The target was a DUF7793 domain-containing protein from Ignavibacteriota.

Target sequence: MDDLNSKQPKLETDFATLEIDDDGIIHVKGKEGADVTKKDFKLLENWLTKLNLKKQIIFADRSQSYSHTFDAQKMLMNKKDITALAMFVTTPVKLELAEMAKDVYLRNFPVKVFTDKKEAIEWLRTFL

Starting nanobody, numbered sequentially along the chain: QVQLQESGGGLVQAGGSLRLSCVASGRDFSEDQMVWFRQAPGKERKFVAAILATKTSYAESVKGRFTISRDNAKNTVHLQMNSLKPEDTAVYYCHSENFLFFAEYWGKGTQVTVSS

Predicted starting complex, target first:
């Protein structure tokens, strides 16, 4: 029984886990060694579309290594429905690298990198 | 198939120089953040240098001695290592990261050994 409103829907695949929490925040965690393709990204987008979310507020767990094919990366670059994105990384070095990268990536939405999950979620809640 | 292949490692005496190369294949990496890390035996992997477009960043321990550069026409990143010290001895890894795409790739590493 699927409920597309505010329930905690979950999508488990062989390349990623997506969950919607009680606040409607999208939690994304890629699986170690996964190579996310255009087909894989489309599956995630279709699933998100069925949920009919008014805002896409994303918590991206980057604690595992994974990748995207070039076509999937192009789909991400063209995505315009993100309200805010928090990226969770496990090292201060990755935080420093993300600060270096901010000016190069043209974005229409707030992005921030965190090493603490609670801080990331608290920041995302300011966009609800 | 995306692949990062490091080369240019070897044995060098302290005070010497080496130039590492990392050739990327399988797609165009010109828009990626390219990073060098190193890992000494029994130690955690450490950041060395990064390049994104024309911006560069260096670990404090290598500033003034190492220079990262890229040649987008050859899909290649270099690390020029001068005034090498024994503490620079490590396996050096090439790393590719795209912050917006949640994509990371690692090379297999190349050994640099600096003898005193």
């Amino acid at each position: 029984m699927d409920d597309l409103n505010s329930k905690q829907p979950k999508l488990e695949t062989d390349f990623a886990t997506l969950e919607i929490d009680d606040d409607g925040i999208i939690h994304v965690k890629g699986k170690e060694g996964a190579d996310v393709t255009k087909k894989d990204f489309k599956l995630l987008e279709n699933w998100l579309t069925k949920l009919n979310l008014k805002k896409q507020i994303i918590f991206a767990d980057r604690s595992q290594s994974y990748s995207h094919t070039f076509d999937a990366q192009k789909m991400l670059m063209n995505k315009k429905d993100i309200t805010a994105l928090a990226m969770f990384v496990t090292t201060p070095v990755k935080l420093e690298l993300a600060e270096m990268a901010k000016d190069v990536y043209l974005r229409n939405f707030p992005v921030k990198v965190f090493t603490d999950k609670k801080e990331a979620i608290e920041w995302l809640r300011t966009f609800l | 198939q995306v692949q990062l292949q490091e080369s240019g490692g070897g044995l060098v005496q302290a005070g010497g120089s080496l130039r590492l190369s990392c050739v990327a294949s399988g797609r165009d990496f010109s828009e990626d953040q390219m990073v060098w890390f190193r890992q000494a035996p029994g130690k955690e992997r450490k950041f060395v240098a990064a390049i994104l477009a024309t911006k560069t960043s260096y670990a404090e321990s290598v500033k003034g001695r190492f220079t990262i550069s890229r040649d987008n026409a050859k899909n290649t990143v270099h690390l020029q290592m001068n005034s090498l010290k024994p503490e620079d001895t490590a396996v050096y890894y090439c790393h590719s990261e795209n912050f917006l795409f949640f994509a990371e790739y690692w090379g297999k590493g190349t050994q640099v050994t600096v003898s005193s």

Every structure and every shift in binding here was predicted by computer, and none was measured.

## Variant 1: L52E

We began in the nanobody's CDR2, where L52E swapped a hydrophobic side chain for an acidic one. The starting design could not be placed reliably on the target, so the leucine's partners were unknown. The variant ranked lower. Its placement was also uncertain, leaving no contacts to explain the result, and the starting design remained the incumbent.

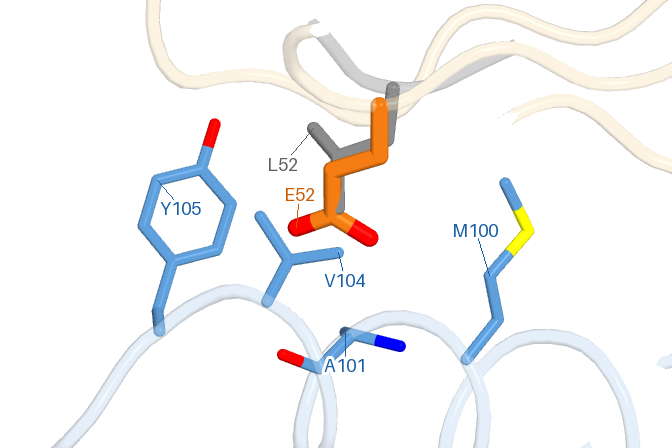
L52E near target M100, A101, V104 and Y105, with the old side chain gray, the new one orange and the target's residues blue. Dashes in these pictures mark polar contacts in a single prediction; a bond that most other predictions lack is treated as absent in the text.

## Variant 2: F102L

In CDR3, F102L replaced an aromatic ring, its contacts likewise unknown, with a smaller, branched side chain. Predicted affinity rose, and this became the incumbent. We now had a credible complex, with L102 resting against target H68 and M87. Leucine may have fitted a space too tight for the ring.

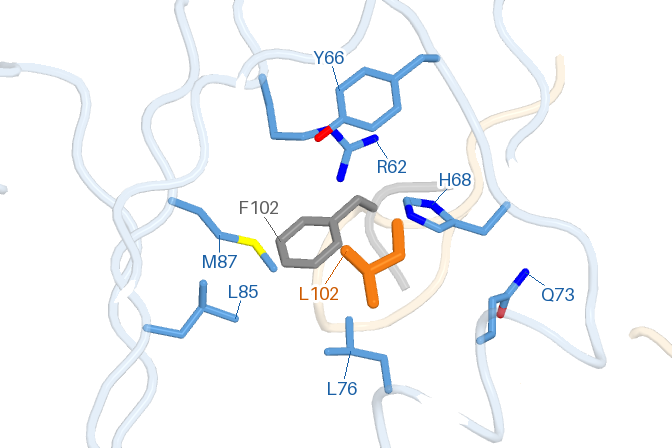
F102L among target residues including H68, Q73, L76 and M87.

## Variant 3: F101Q/E104Y/Y105Q

Three CDR3 changes came together in F101Q/E104Y/Y105Q. F101 had no consistent partner, E104 formed salt bridges with target R62 and K94, and the nanobody's Y105 hydrogen-bonded to the backbone of target H68. The variant came out behind in the prediction, with no dependable binding mode. Losing the negative charge beside two basic residues was a plausible cause, though no single change could be blamed.

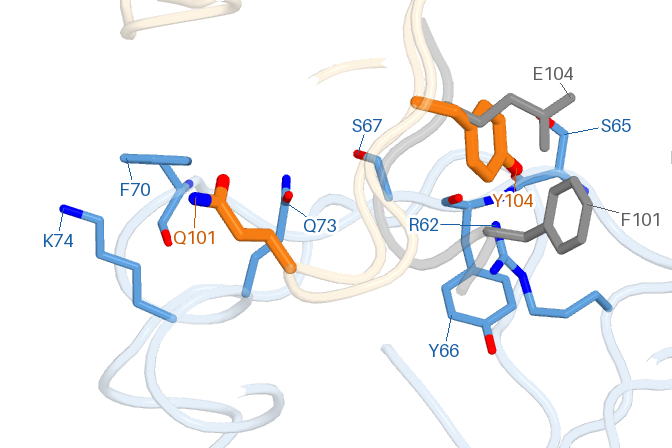
E104Y and F101Q laid onto the earlier design's pose, with target residues including R62, S67, F70 and Q73.

## Variant 4: L52G/F99L/L102P

L52G/F99L/L102P spanned CDR2 and CDR3. L52 had touched target A101, V104 and Y105; F99, target A101, Y105 and V111; and L102, target H68 and M87. This combination was predicted to bind more weakly, and its position on the target became unclear. Each change removed hydrophobic bulk, so any of them might have contributed.

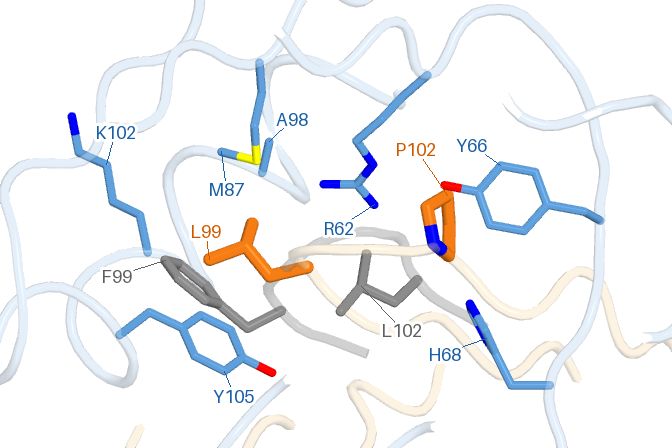
F99L and L102P with target residues including H68, M87 and Y105.

## Variant 5: L52K

L52K put a positive charge where the CDR2 leucine met target A101, V104 and Y105. Predicted affinity fell, and the incumbent stayed. No trustworthy complex emerged, but with both charges now disfavored, this patch seemed to prefer a nonpolar partner.

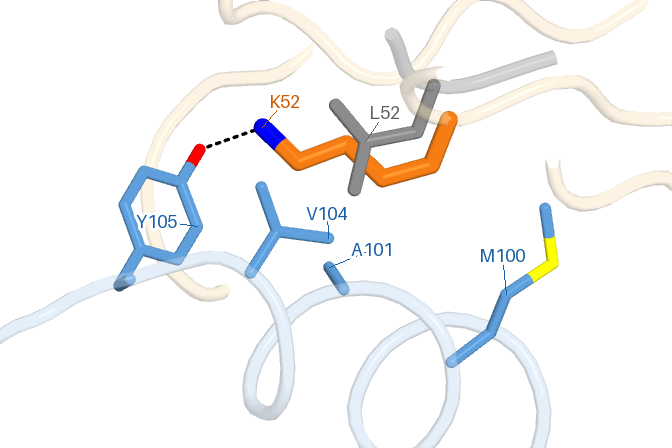
L52K beside target M100, A101, V104 and Y105.

## Variant 6: K55R/S57L/L100F

Next came K55R/S57L/L100F. In CDR2, K55 had hydrogen-bonded to the backbone of target M100 and paired with target D103, while S57 only grazed that methionine. In CDR3, L100 lay against target L76 and V111. The variant was predicted to bind more tightly, and all three changes were carried forward.

R55 kept the hydrogen bond and leaned on target M100, giving up the salt bridge. L57 reached target E96, and F100 met target M77 and Y105. Elsewhere, nanobody Q33 replaced A50 against target M100, nanobody E97 lost its salt bridge to target K94, and nanobody F99 left target V111. Better packing may have outweighed those losses, but the credit belonged to the set.

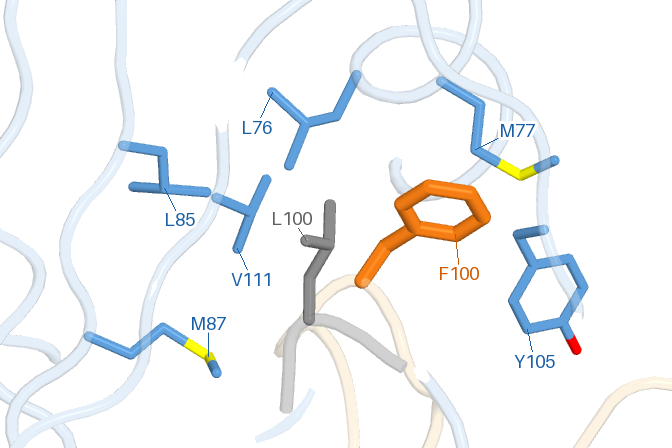
L100F with target residues including L76, M77, Y105 and V111.

## Variant 7: L52A

L52A trimmed the CDR2 leucine, then touching target A101 and V104, to a methyl group. It ranked below the incumbent. Alanine contacted only target M100, while nanobody R55 lost its hydrogen bond and nanobody L57 parted from target E96. Being nonpolar was apparently not enough: leucine's reach probably mattered too, and may have steadied its neighbors.

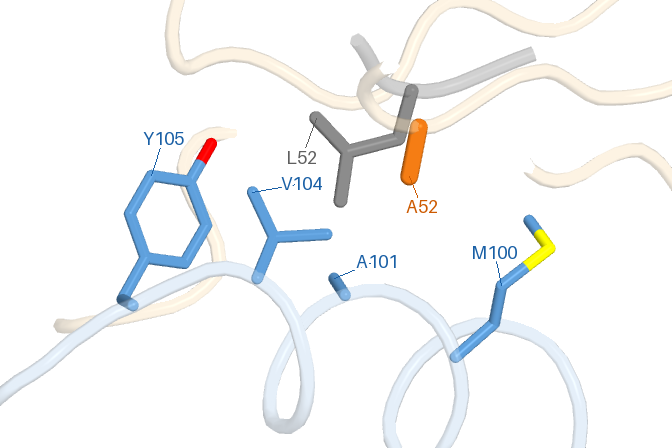
L52A alongside target M100, A101, V104 and Y105.

## Variant 8: L102P

Here L102P came alone. In the incumbent, this CDR3 leucine sat against target H68 and L76, and its backbone hydrogen-bonded with that histidine, including a main-chain pairing. Predicted affinity fell sharply, and the nanobody could no longer be placed with confidence. Proline lacks an amide hydrogen and restricts the backbone, so it likely disrupted that pairing.

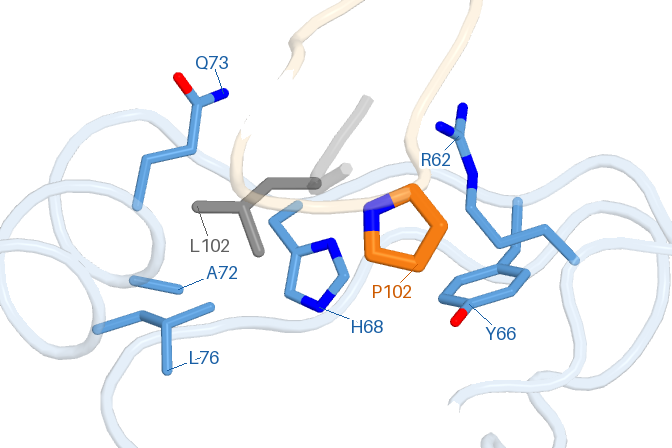
L102P laid onto the earlier design's pose, near target residues including H68, Q73 and L76.

## Variant 9: F99Q

F99Q exchanged a CDR3 ring, by then touching only target Y105, for a polar amide. It came out ahead in the prediction and became the incumbent. Q99 contacted target Q73, M77 and Y105 and hydrogen-bonded to the backbone of target L106. Nanobody E97 gained packing and a hydrogen bond with target Y105, and the backbone of nanobody F101 bonded to target R62. Glutamine seemed to offer both reach and a polar anchor for the loop.

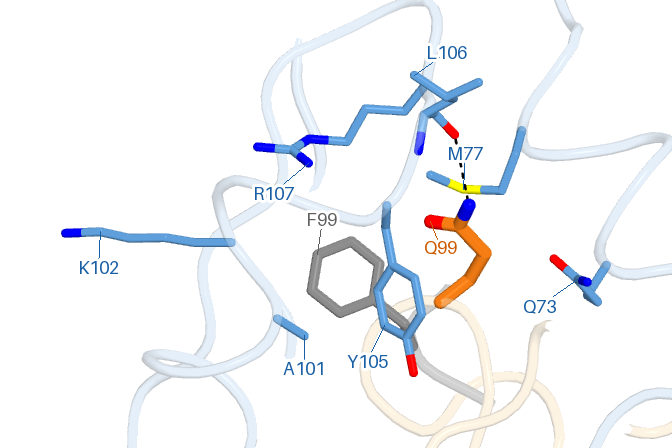
F99Q amid target residues including Q73, M77, Y105 and L106.

## Variant 10: Q99V

Q99V replaced that glutamine, which spanned target Q73, M77, Y105 and L106, with a short, branched side chain. The variant was predicted to bind far worse and had no well-defined placement. Valine could neither reach as far nor make a side-chain hydrogen bond, which probably accounted for the drop.

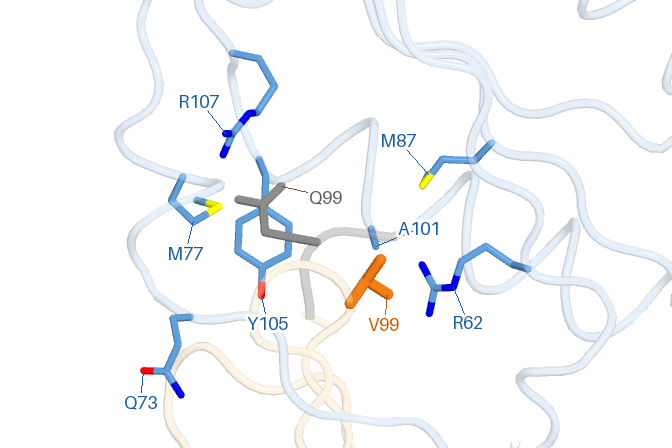
Q99V with target residues including Q73, M77 and Y105.

## Variant 11: L52R

Back in CDR2, L52R introduced a long, basic side chain where leucine touched target A101, V104 and Y105. It ranked far lower, yielding no reliable complex. As with lysine and glutamate, the likely problem was placing a charge against a largely hydrophobic surface.

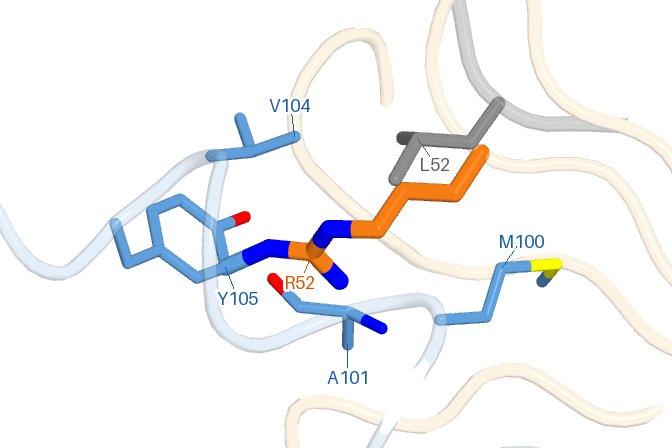
L52R next to target M100, A101, V104 and Y105.

## Variant 12: L57S/F100L/L102F

L57S/F100L/L102F restored three starting residues. In the incumbent, L57 touched target M100, and F100 nestled among target A98, A101, K102, Y105, R107, V111 and V113. L102 met target Q73, L76, M77 and M87, its backbone bonding to target S67 and H68.

Predicted affinity fell steeply, and the binding mode became uncertain. This agreed with the earlier gains and suggested that side-chain shape mattered, although the three effects could not be separated.

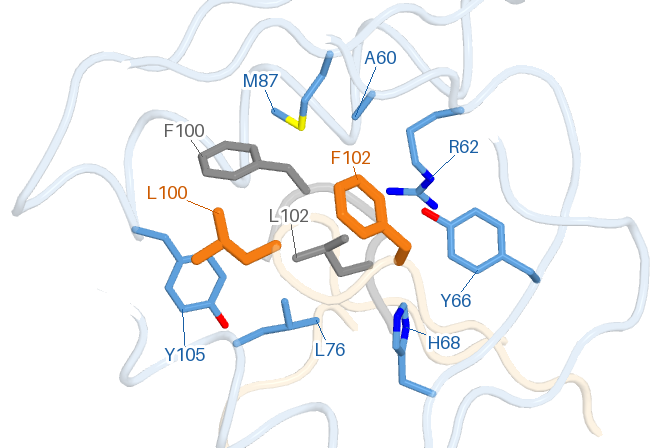
L102F and F100L with target residues including H68, L76, M87 and Y105.

## Variant 13: F101V

F101V shrank a CDR3 residue that now lay against target K94, L97 and V113, with its backbone bonded to target R62. The variant was predicted to bind much more weakly, and no convincing arrangement was found. Valine was presumably too short to cover the surface under the ring, so phenylalanine stayed.

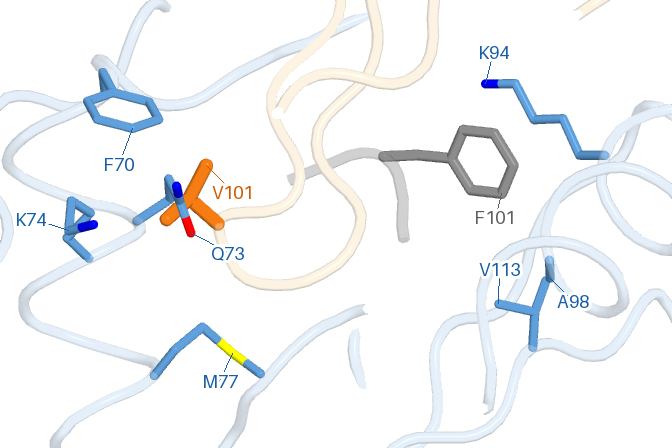
F101V laid onto the earlier design's pose, with target residues including M77, K94, A98 and V113.

## Variant 14: N98L

Also in CDR3, N98L replaced an asparagine that hydrogen-bonded to target Q73 with a nonpolar residue of similar size. This ranked higher and became the incumbent. L98 settled against target F70, Q73 and Y105. The backbone of nanobody Q33 gained a hydrogen bond to target Y105, while nanobody Q99 lost touch with target Q73. Contact with the aromatic rings was probably worth more than the old hydrogen bond.

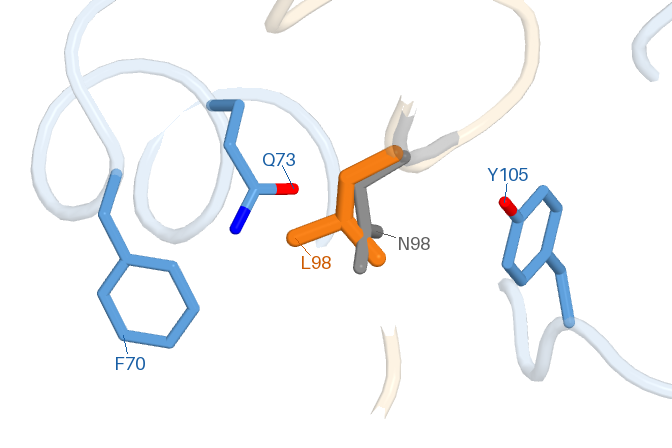
N98L beside target F70, Q73 and Y105.

## Variant 15: R27S

In CDR1, R27S put a small polar residue in place of an arginine lying against target F70. It came out far behind in the prediction. Serine still touched that ring, and new hydrogen bonds ran from the backbones of nanobody E31 and E104 to target Y105 and Y66, respectively. The nanobody's Y105 also met target S67. However, nanobody R55 left target V104, and nanobody E97 lost its hydrogen bonds to target Y105. The interface may have shifted, but these mixed contacts did not clearly explain so large a drop.

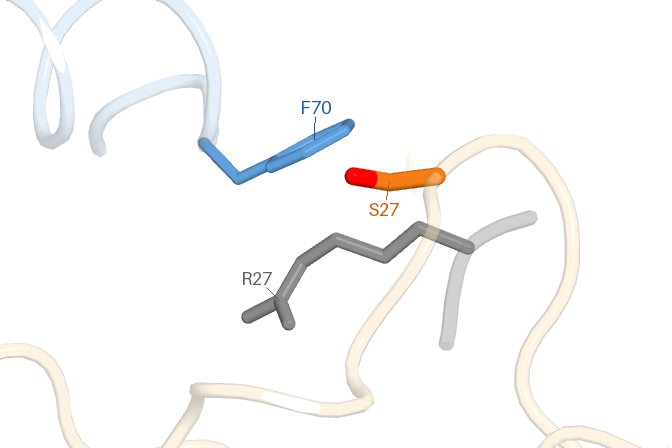
R27S with target F70.

## What the predictions favored

The best design was variant 14, carrying K55R/S57L/N98L/F99Q/L100F/F102L. It ranked far higher than the start, and its interface was predicted with moderate confidence.

Final sequence: QVQLQESGGGLVQAGGSLRLSCVASGRDFSEDQMVWFRQAPGKERKFVAAILATRTLYAESVKGRFTISRDNAKNTVHLQMNSLKPEDTAVYYCHSELQFFLAEYWGKGTQVTVSS

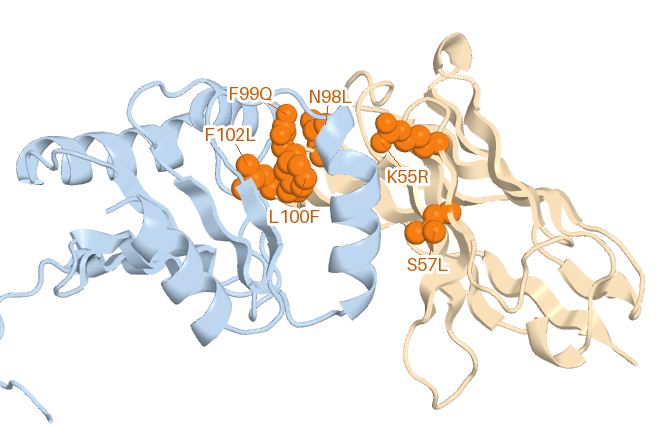
The whole final complex, with the target pale blue, the nanobody pale orange and side chains that differ from the start as orange spheres.

So what did this target want? The predictions favored an interface carried mainly by CDR3, much of it gathered around target Y105. That meant leucine at nanobody position 98, a long hydrogen-bonding glutamine at 99, and aromatic rings at 100 and 101, although 100 was never changed alone. At 102 they favored leucine, with its backbone free to pair with target H68. Nanobody E97 hydrogen-bonded to target Y105, and the acidic E104 faced target R62 and K94, though neither was tested separately.

In CDR2, they favored a full-sized hydrophobic leucine at 52 against target M100, A101, V104 and Y105. Nanobody R55 and L57 lined the same helix, with support only from combined changes. In CDR1, arginine was strongly preferred to serine at 27. Nanobody Q33 touched target L97 and M100, and framework F37 and F47 covered target V93, but these were never varied.

The things to avoid, by these predictions, were a charge or a tiny side chain at nanobody position 52, valine at 99 or 101, serine at 27, and proline or phenylalanine at 102.